# Substitutions in a minibinder for a Bacillus lipocalin-like domain-containing protein

Target sequence: MQLKEQFIGVWKLDNLYIQNDNGVKFYPLGEDVNGLIMYNVDNYMNVIITQGNLPLEQLPVDVFNKLSDEDKIFLNLNHIAYSGTFKVDVQKKAVIHNVQVIPMKNATDIQFTRFYHFRENELILTTLPMELNNTPQSNTPILVWKRWS

Starting binder: MKKTKEEKEKKFEELRKELEENKDDWLNVQIILSSELREYIKNPDDQFSLQEMIKLFKEIQGL

Here is the predicted structure of the unmutated complex.
């Protein structure tokens, strides 16, 4: 079985968190996330991730109402969504997402690298560690995807 | 416990640096934005203005 074939299908987001070098977890989109990522045999992929509890709904009404319509739309579209093609880089243990469609941006020459790890019915995707200014530690985004189909 | 103007300005500059370092990965940028919105809701008096945060995010993304 080629490695690409392990990606093919539909995956449901189970968890999204940042983990530091001490193993401490932080949930930037809350613990109640939703998402799907799909890879097909023709090398297309798409992903959408939303927060289950949207922060904008928690703003005081008078603060929210002072925002311009443009800013309300901008903040309300604050979720992860894009589609394009993918390619597996076995040497780097990465799946490369070549973006063709993404909200609010022209998609020319956009690539996202995700490091993969397969475990039973899970696909674990990570990025390079983030440098967060209020922490001196390495902070790795971790997405746990469970196979839906 | 309220933060001073100087502490807020330092926090804002740290956010700018963080966004600059992550601006090429849409996932990372959205993680940062969501985290800052949640902190704003939790401790609004300790944050720079929501409008300034939105402006910074748009500036870094070229919007």
């Amino acid at each position: 079985m080629q490695l690409k074939e392990q990606f093919i299908g539909v995956w449901k987001l189970d968890n999204l968190y940042i983990q530091n070098d001490n193993g401490v977890k932080f949930y930037p989109l809350g613990e109640d996330v939703n998402g799907l990522i799909m890879y097909n045999v023709d090398n297309y992929m798409n992903v959408i991730i939303t927060q289950g509890n949207l922060p904008l709904e928690q703003l005081p009404v008078d603060v929210f109402n002072k925002l311009s319509d443009e800013d309300k739309i901008f903040l309300n579209l604050n979720h992860i969504a894009y589609s394009g093609t993918f390619k597996v880089d076995v040497q780097k243990k990465a799946v490369i997402h070549n973006v063709q469609v993404i909200p609010m941006k022209n998609a020319t020459d956009i690539q996202f690298t995700r490091f993969y790890h397969f475990r039973e019915n899970e696909l674990i995707l990570t990025t390079l560690p983030m440098e967060l200014n209020n922490t001196p530690q390495s902070n790795t985004p971790i997405l746990v995807w469970k196979r839906w189909s | 416990m309220k933060k001073t103007k100087e502490e807020k300005e330092k926090k804002f500059e740290e956010l700018r640096k963080e966004l600059e370092e992550n601006k090429d990965d849409w996932l990372n940028v959205q993680i940062i934005l969501s985290s800052e919105l949640r902190e704003y809701i939790k401790n609004p008096d300790d944050q720079f203005s929501l409008q300034e945060m939105i402006k910074l995010f748009k500036e870094i993304q070229g919007l």

All structures and binding outcomes here were computed, not measured.

## 1. Q30A and L37W

In the binder's second helix, Q30 rested on target I80, and L37 on target P55 and L75. The substitutions appeared detrimental to predicted binding, so the starting design remained the parent sequence, the best so far. A30 kept its contact and W37 added target L54, L56 and L59, but binder R38 lost its hydrogen bond to target Q51. The bulky ring may have disturbed its neighbours.

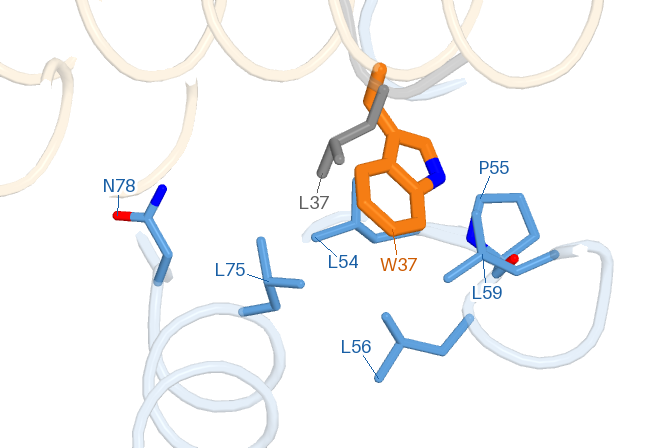
L37W beside target L54, P55, L59 and L75, with the old side chain gray, the new one orange and target residues blue. The close-ups each come from a single predicted structure, whose polar contacts are dashed; the description keeps to bonds found in a majority of the models.

## 2. L50E and Q51M

In the third helix, L50 lay against target L59, V63 and L67, and binder Q51 against target L67. The model said this pair weakened the interface. E50 retained only target V63, while M51 merely grazed target K66 and L67. A charge probably suited this hydrophobic patch poorly.

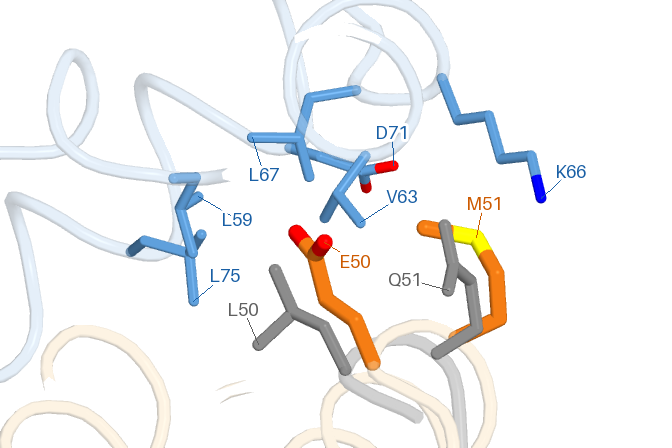
L50E and Q51M with target L59, V63, K66 and L67.

## 3. E21S and I31K

First-helix E21 sat near the like charge of target E131, while second-helix I31 nestled against target I18, P28 and P141. The changes decreased the binder's predicted affinity. No reliable bound arrangement emerged; burying lysine among nonpolar residues may have outweighed any relief from repulsion.

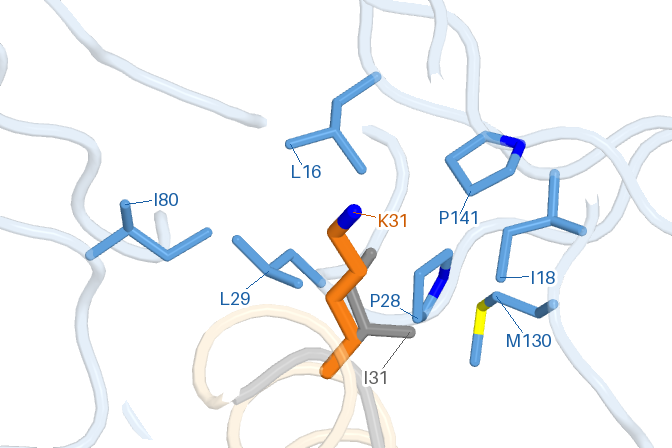
I31K with target I18, P28 and P141.

## 4. K23R and I41R

At opposite ends of the second helix, K23 brushed target K105 and I41 contacted target P55, Q58 and L59. Checked in silico, the pair looked like a downgrade. The binder could not be placed with confidence, so arginine's mismatch with the largely nonpolar surroundings of position 41 was only a possible cause.

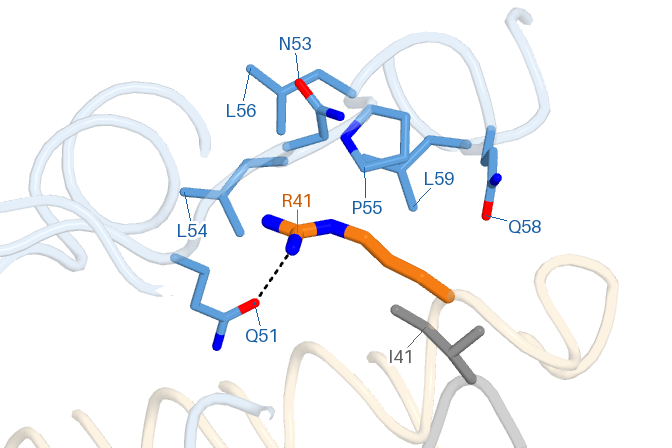
I41R with target P55, Q58 and L59.

## 5. L37N and L50F

Binder L37 and L50 together covered target P55, L59, V63, L67 and L75. Replacing them appeared detrimental to modelled binding. N37 hardly reached target L75, and F50 met target L67 and L75 but left L59 and V63. Thinner hydrophobic coverage plausibly explained the decline.

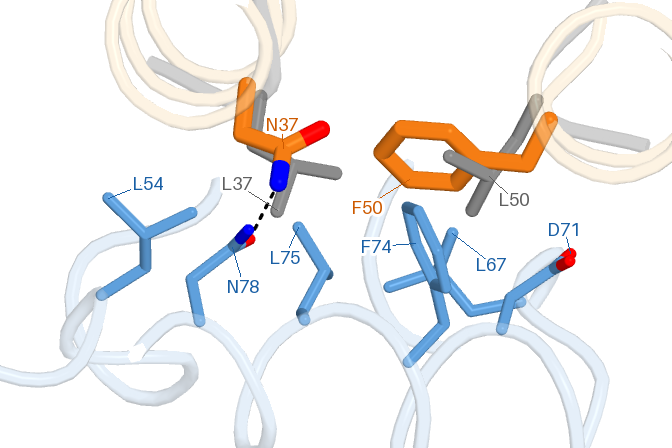
L50F and L37N near target L67 and L75, with the old binder laid onto the new pose.

## 6. L27F and L50F

Second-helix L27 touched target I80, R114 and L143, and this step again replaced L50 on its hydrophobic patch. The model left the interface about as strong as before, and the parent sequence stood. F50 kept leucine's partners and added target L75. F27 lost target R114, as did binder D25, which had formed a salt bridge with it. Gains and losses may have cancelled.

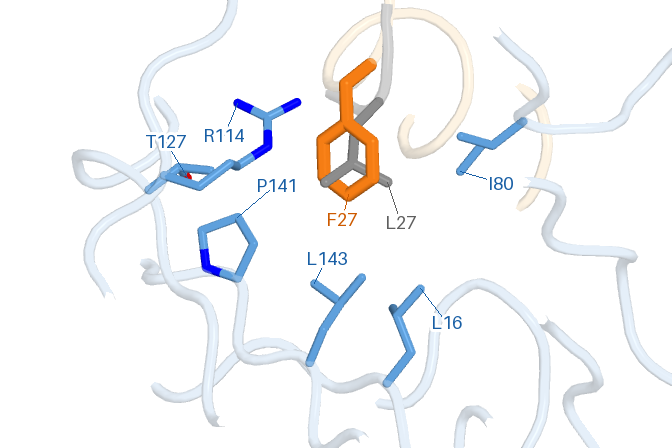
L27F with target I80, R114 and L143.

## 7. N28E and L37V

In the second helix, N28 leaned on target M130, and L37 on target P55 and L75. The changes did not appreciably alter predicted affinity and were not kept. E28 added a hydrogen bond to target T127, while V37 shifted to target L54. Either the smaller hydrophobic residue sufficed or the new bond compensated.

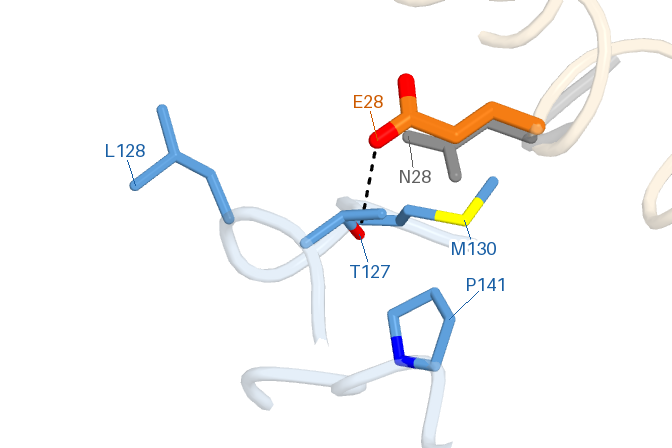
N28E with target T127 and M130.

## 8. E14Q and L37P

First-helix E14 hydrogen-bonded through its backbone to target N133, while L37 met target P55 and L75 from within the second helix. In silico, the pair looked like a severe downgrade. No dependable complex was obtained. Proline cannot donate a backbone hydrogen bond and probably disrupted the helix, although its effect was not isolated.

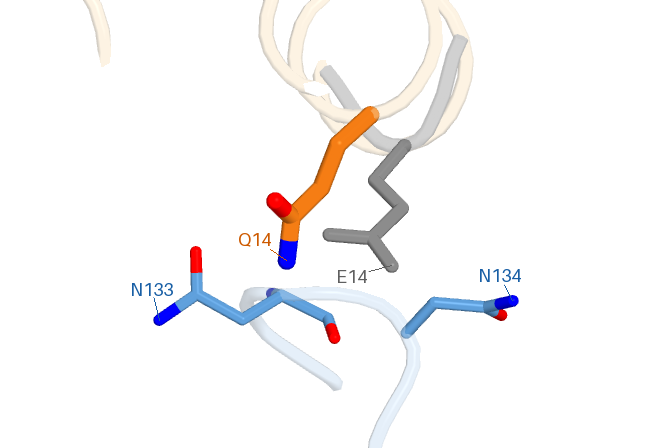
E14Q with target N133 and N134.

## 9. K17L and S34Y

First-helix K17 skimmed target N133, and second-helix S34 hydrogen-bonded to target Q51 and the backbone of target P28. The substitutions appeared inconsequential for predicted binding and were dropped. L17 stayed peripheral. Y34 spread over target P28, L29, Q51 and L54 and bonded to the target N78 backbone, but binder R38 lost its bonds to target L29 and Q51, perhaps an even trade.

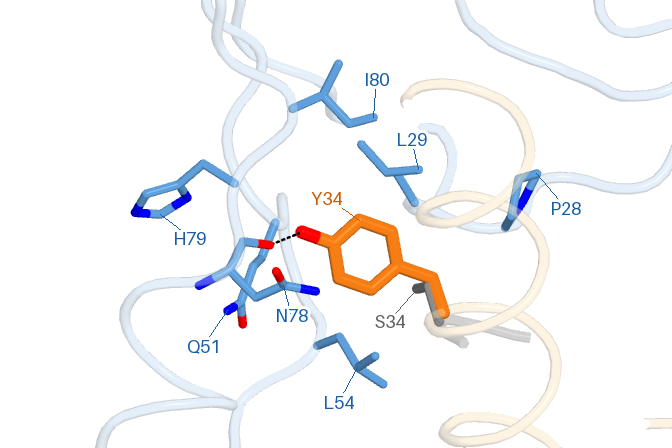
S34Y with target P28, L29, Q51, L54 and N78.

## 10. L27F and I31M

A helical turn apart, binder L27 touched target I80, R114 and L143, and I31 touched target I18, P28 and P141. The model said the pair strengthened the interface, making this the new parent sequence. F27 held target I80 and L143, M31 exchanged target I18 for M130, and binder S35 gained a backbone hydrogen bond with target P28. Since L27F had brought no net gain alongside L50F, flexible methionine may have helped, alone or by accommodating the ring.

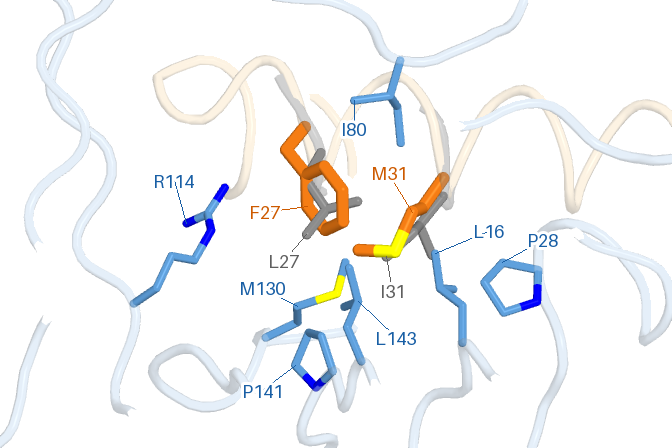
I31M and L27F with target P28, I80, M130, P141 and L143.

## 11. E18K and S34T

First-helix E18 rested on target L132, and S34 bonded to target Q51 and the target P28 backbone. The changes sharply decreased predicted affinity. K18 kept its contact. T34 retained target Q51 and touched L29, but both it and binder S35 lost their bonds to target P28, and binder R38 lost its bond to target Q51. Because tyrosine had been tolerated, threonine's branching near the backbone was likelier at fault than size, though the charge reversal could also have mattered.

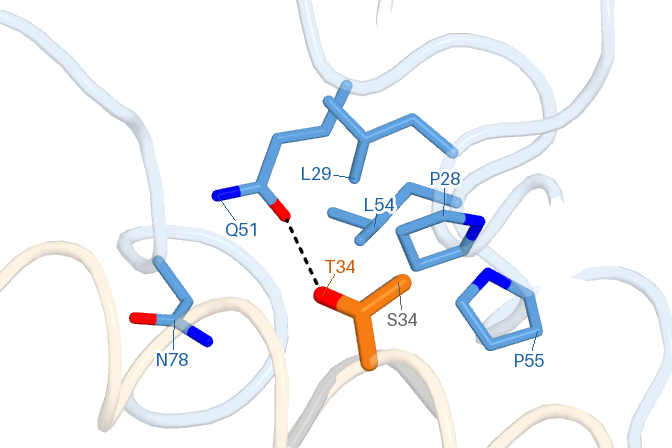
S34T with target P28, L29 and Q51.

## 12. K11I and E21Q

In the first helix, K11 had no lasting target contact, and E21 lay near negatively charged target E131. Checked in silico, the pair looked like an upgrade and was carried forward. I11 remained uninvolved, while Q21 settled against target E131. Removing the repulsion was the likeliest explanation, though neither substitution was tested alone.

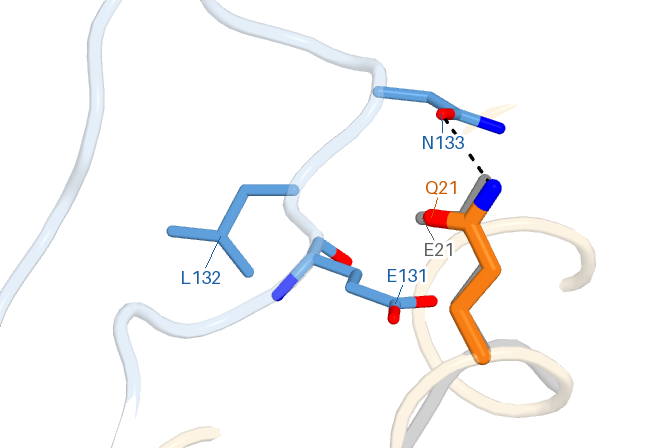
E21Q with target E131, L132 and N133.

## 13. D24E and Q51E

Second-helix D24 only grazed target F112, and binder Q51 by now had no consistent partner. The substitutions appeared beneficial to predicted binding and entered the parent sequence. The binder shifted: E24 reached target Q111, W26 regained target F112, F27 met target P141, and N28 hydrogen-bonded to target T127. E51 still lacked a steady contact, and Q21 left target E131. Glutamate's longer reach at position 24 may have favored this seating.

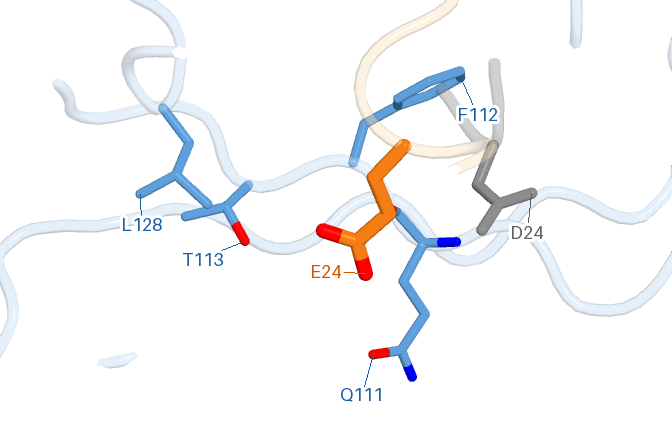
D24E near target Q111 and F112, with the old binder laid onto the new pose.

## 14. D25S and I41V

In the second helix, D25 now touched target M130, and I41 touched target L54, P55 and L59. The model rated the interface essentially unchanged, so the parent sequence stayed. S25 preserved its contact, while the shorter V41 kept only target P55. New hydrogen bonds from binder E14 to the backbone of target N133 and N134 may have offset that loss.

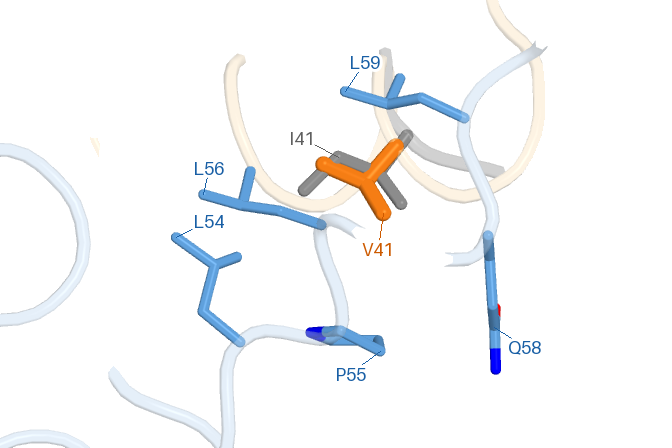
I41V with target L54, P55 and L59.

## 15. E24I and L37M

Binder E24 lay against target Q111, and L37 now against target L54. The changes decreased predicted affinity. I24 moved to target M130, and M37 to target L75. Giving up the glutamate's contact may have cost something, but these exchanges did not clearly explain the result.

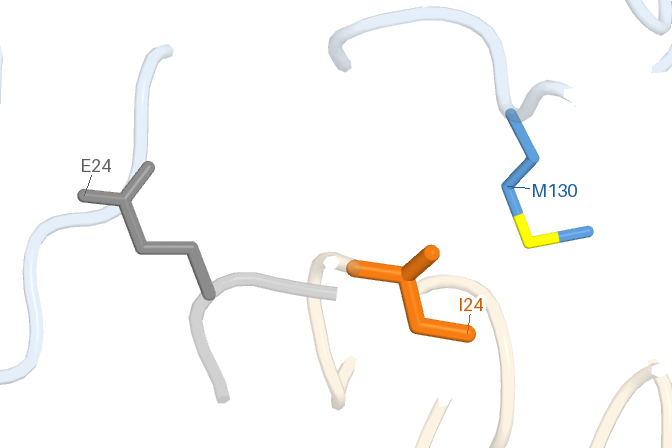
E24I near target M130, with the old binder laid onto the new pose.

## 16. F57I and G62Q

In the third helix, F57 covered target F74 and L75, while G62 lightly touched target K105. Computationally, the pair looked like a major downgrade. I57 kept only target F74, and Q62 gained nothing. Losing the aromatic surface, or glycine's flexibility at the helix end, could have been responsible.

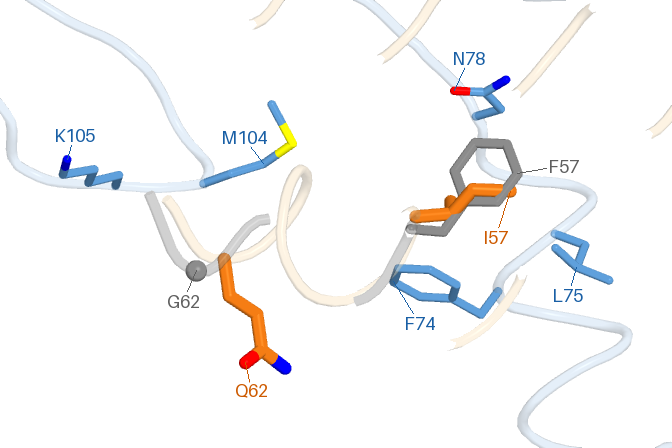
F57I and G62Q with target F74, L75 and K105.

## 17. E24D and Q61F

Binder E24 contacted target Q111, and third-helix Q61 contacted target F74. The substitutions appeared highly detrimental to modelled binding. F61 stayed on target F74, but D24 had no stable partner, F27 left target P141, and binder N28 lost its hydrogen bonds to target T127 and L128. Shortening residue 24 may have undone the seating from step 13, though the new ring could have contributed.

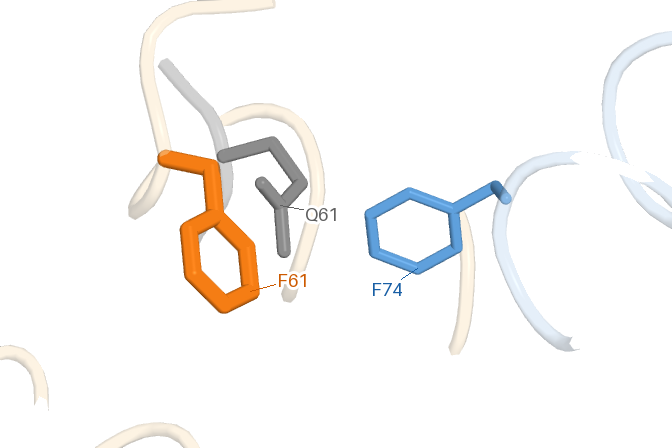
Q61F near target F74, with the old binder laid onto the new pose.

## 18. E39Y and L63V

Second-helix E39 touched target F26, while terminal L63 rested on target M104 and formed backbone hydrogen bonds with target K105 and A107. The model said the pair greatly weakened the interface. Y39 found no lasting partner, V63 only brushed target F74, and binder N28 again lost its bonds. Releasing the terminal anchor plausibly loosened the wider interface.

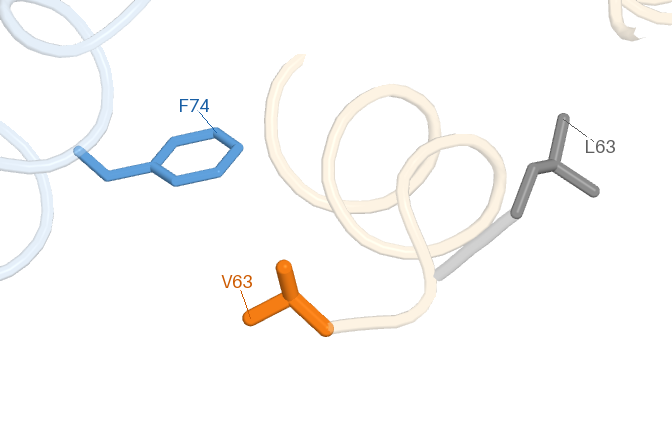
L63V near target F74, with the old binder laid onto the new pose.

## The final design and the target's preferences

The best design came from step 13 and carried K11I, E21Q, D24E, L27F, I31M and Q51E. It was predicted to bind far better than the start, with a confidently modelled interface.

Final binder: MKKTKEEKEKIFEELRKELEQNKEDWFNVQMILSSELREYIKNPDDQFSLEEMIKLFKEIQGL

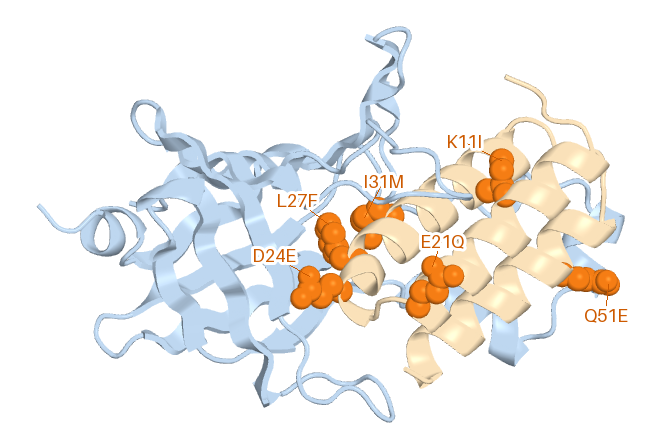
The final complex, with the target pale blue, the binder pale orange and side chains that differ from the start as orange spheres.

The predictions favored a hydrophobic centre on the binder's second helix, with W26, F27 and M31 around target I80 and the latter two reaching target P141. Nonpolar residues at binder positions 37, 41 and 50 suited the target's surface from L54 to L67, while binder I54 and aromatic F57 covered target L75. Binder L63 secured the end against target M104.

Among polar binder residues, the models favored neutral glutamine at 21, glutamate at 24, and hydrogen bonding from N28 to target T127, Q30 and S34 to target N78, and R38 to target Q51, alongside the salt bridge from K58 to target D71.

Because substitutions came in pairs, the warnings were tentative. The predictions disfavored charges at binder positions 31, 41 and 50; proline, asparagine, tryptophan or methionine at 37; threonine at 34; aspartate or isoleucine at 24; and smaller side chains at 57 and 63. Extra bulk alone did not reliably help, particularly when existing hydrogen bonds were lost.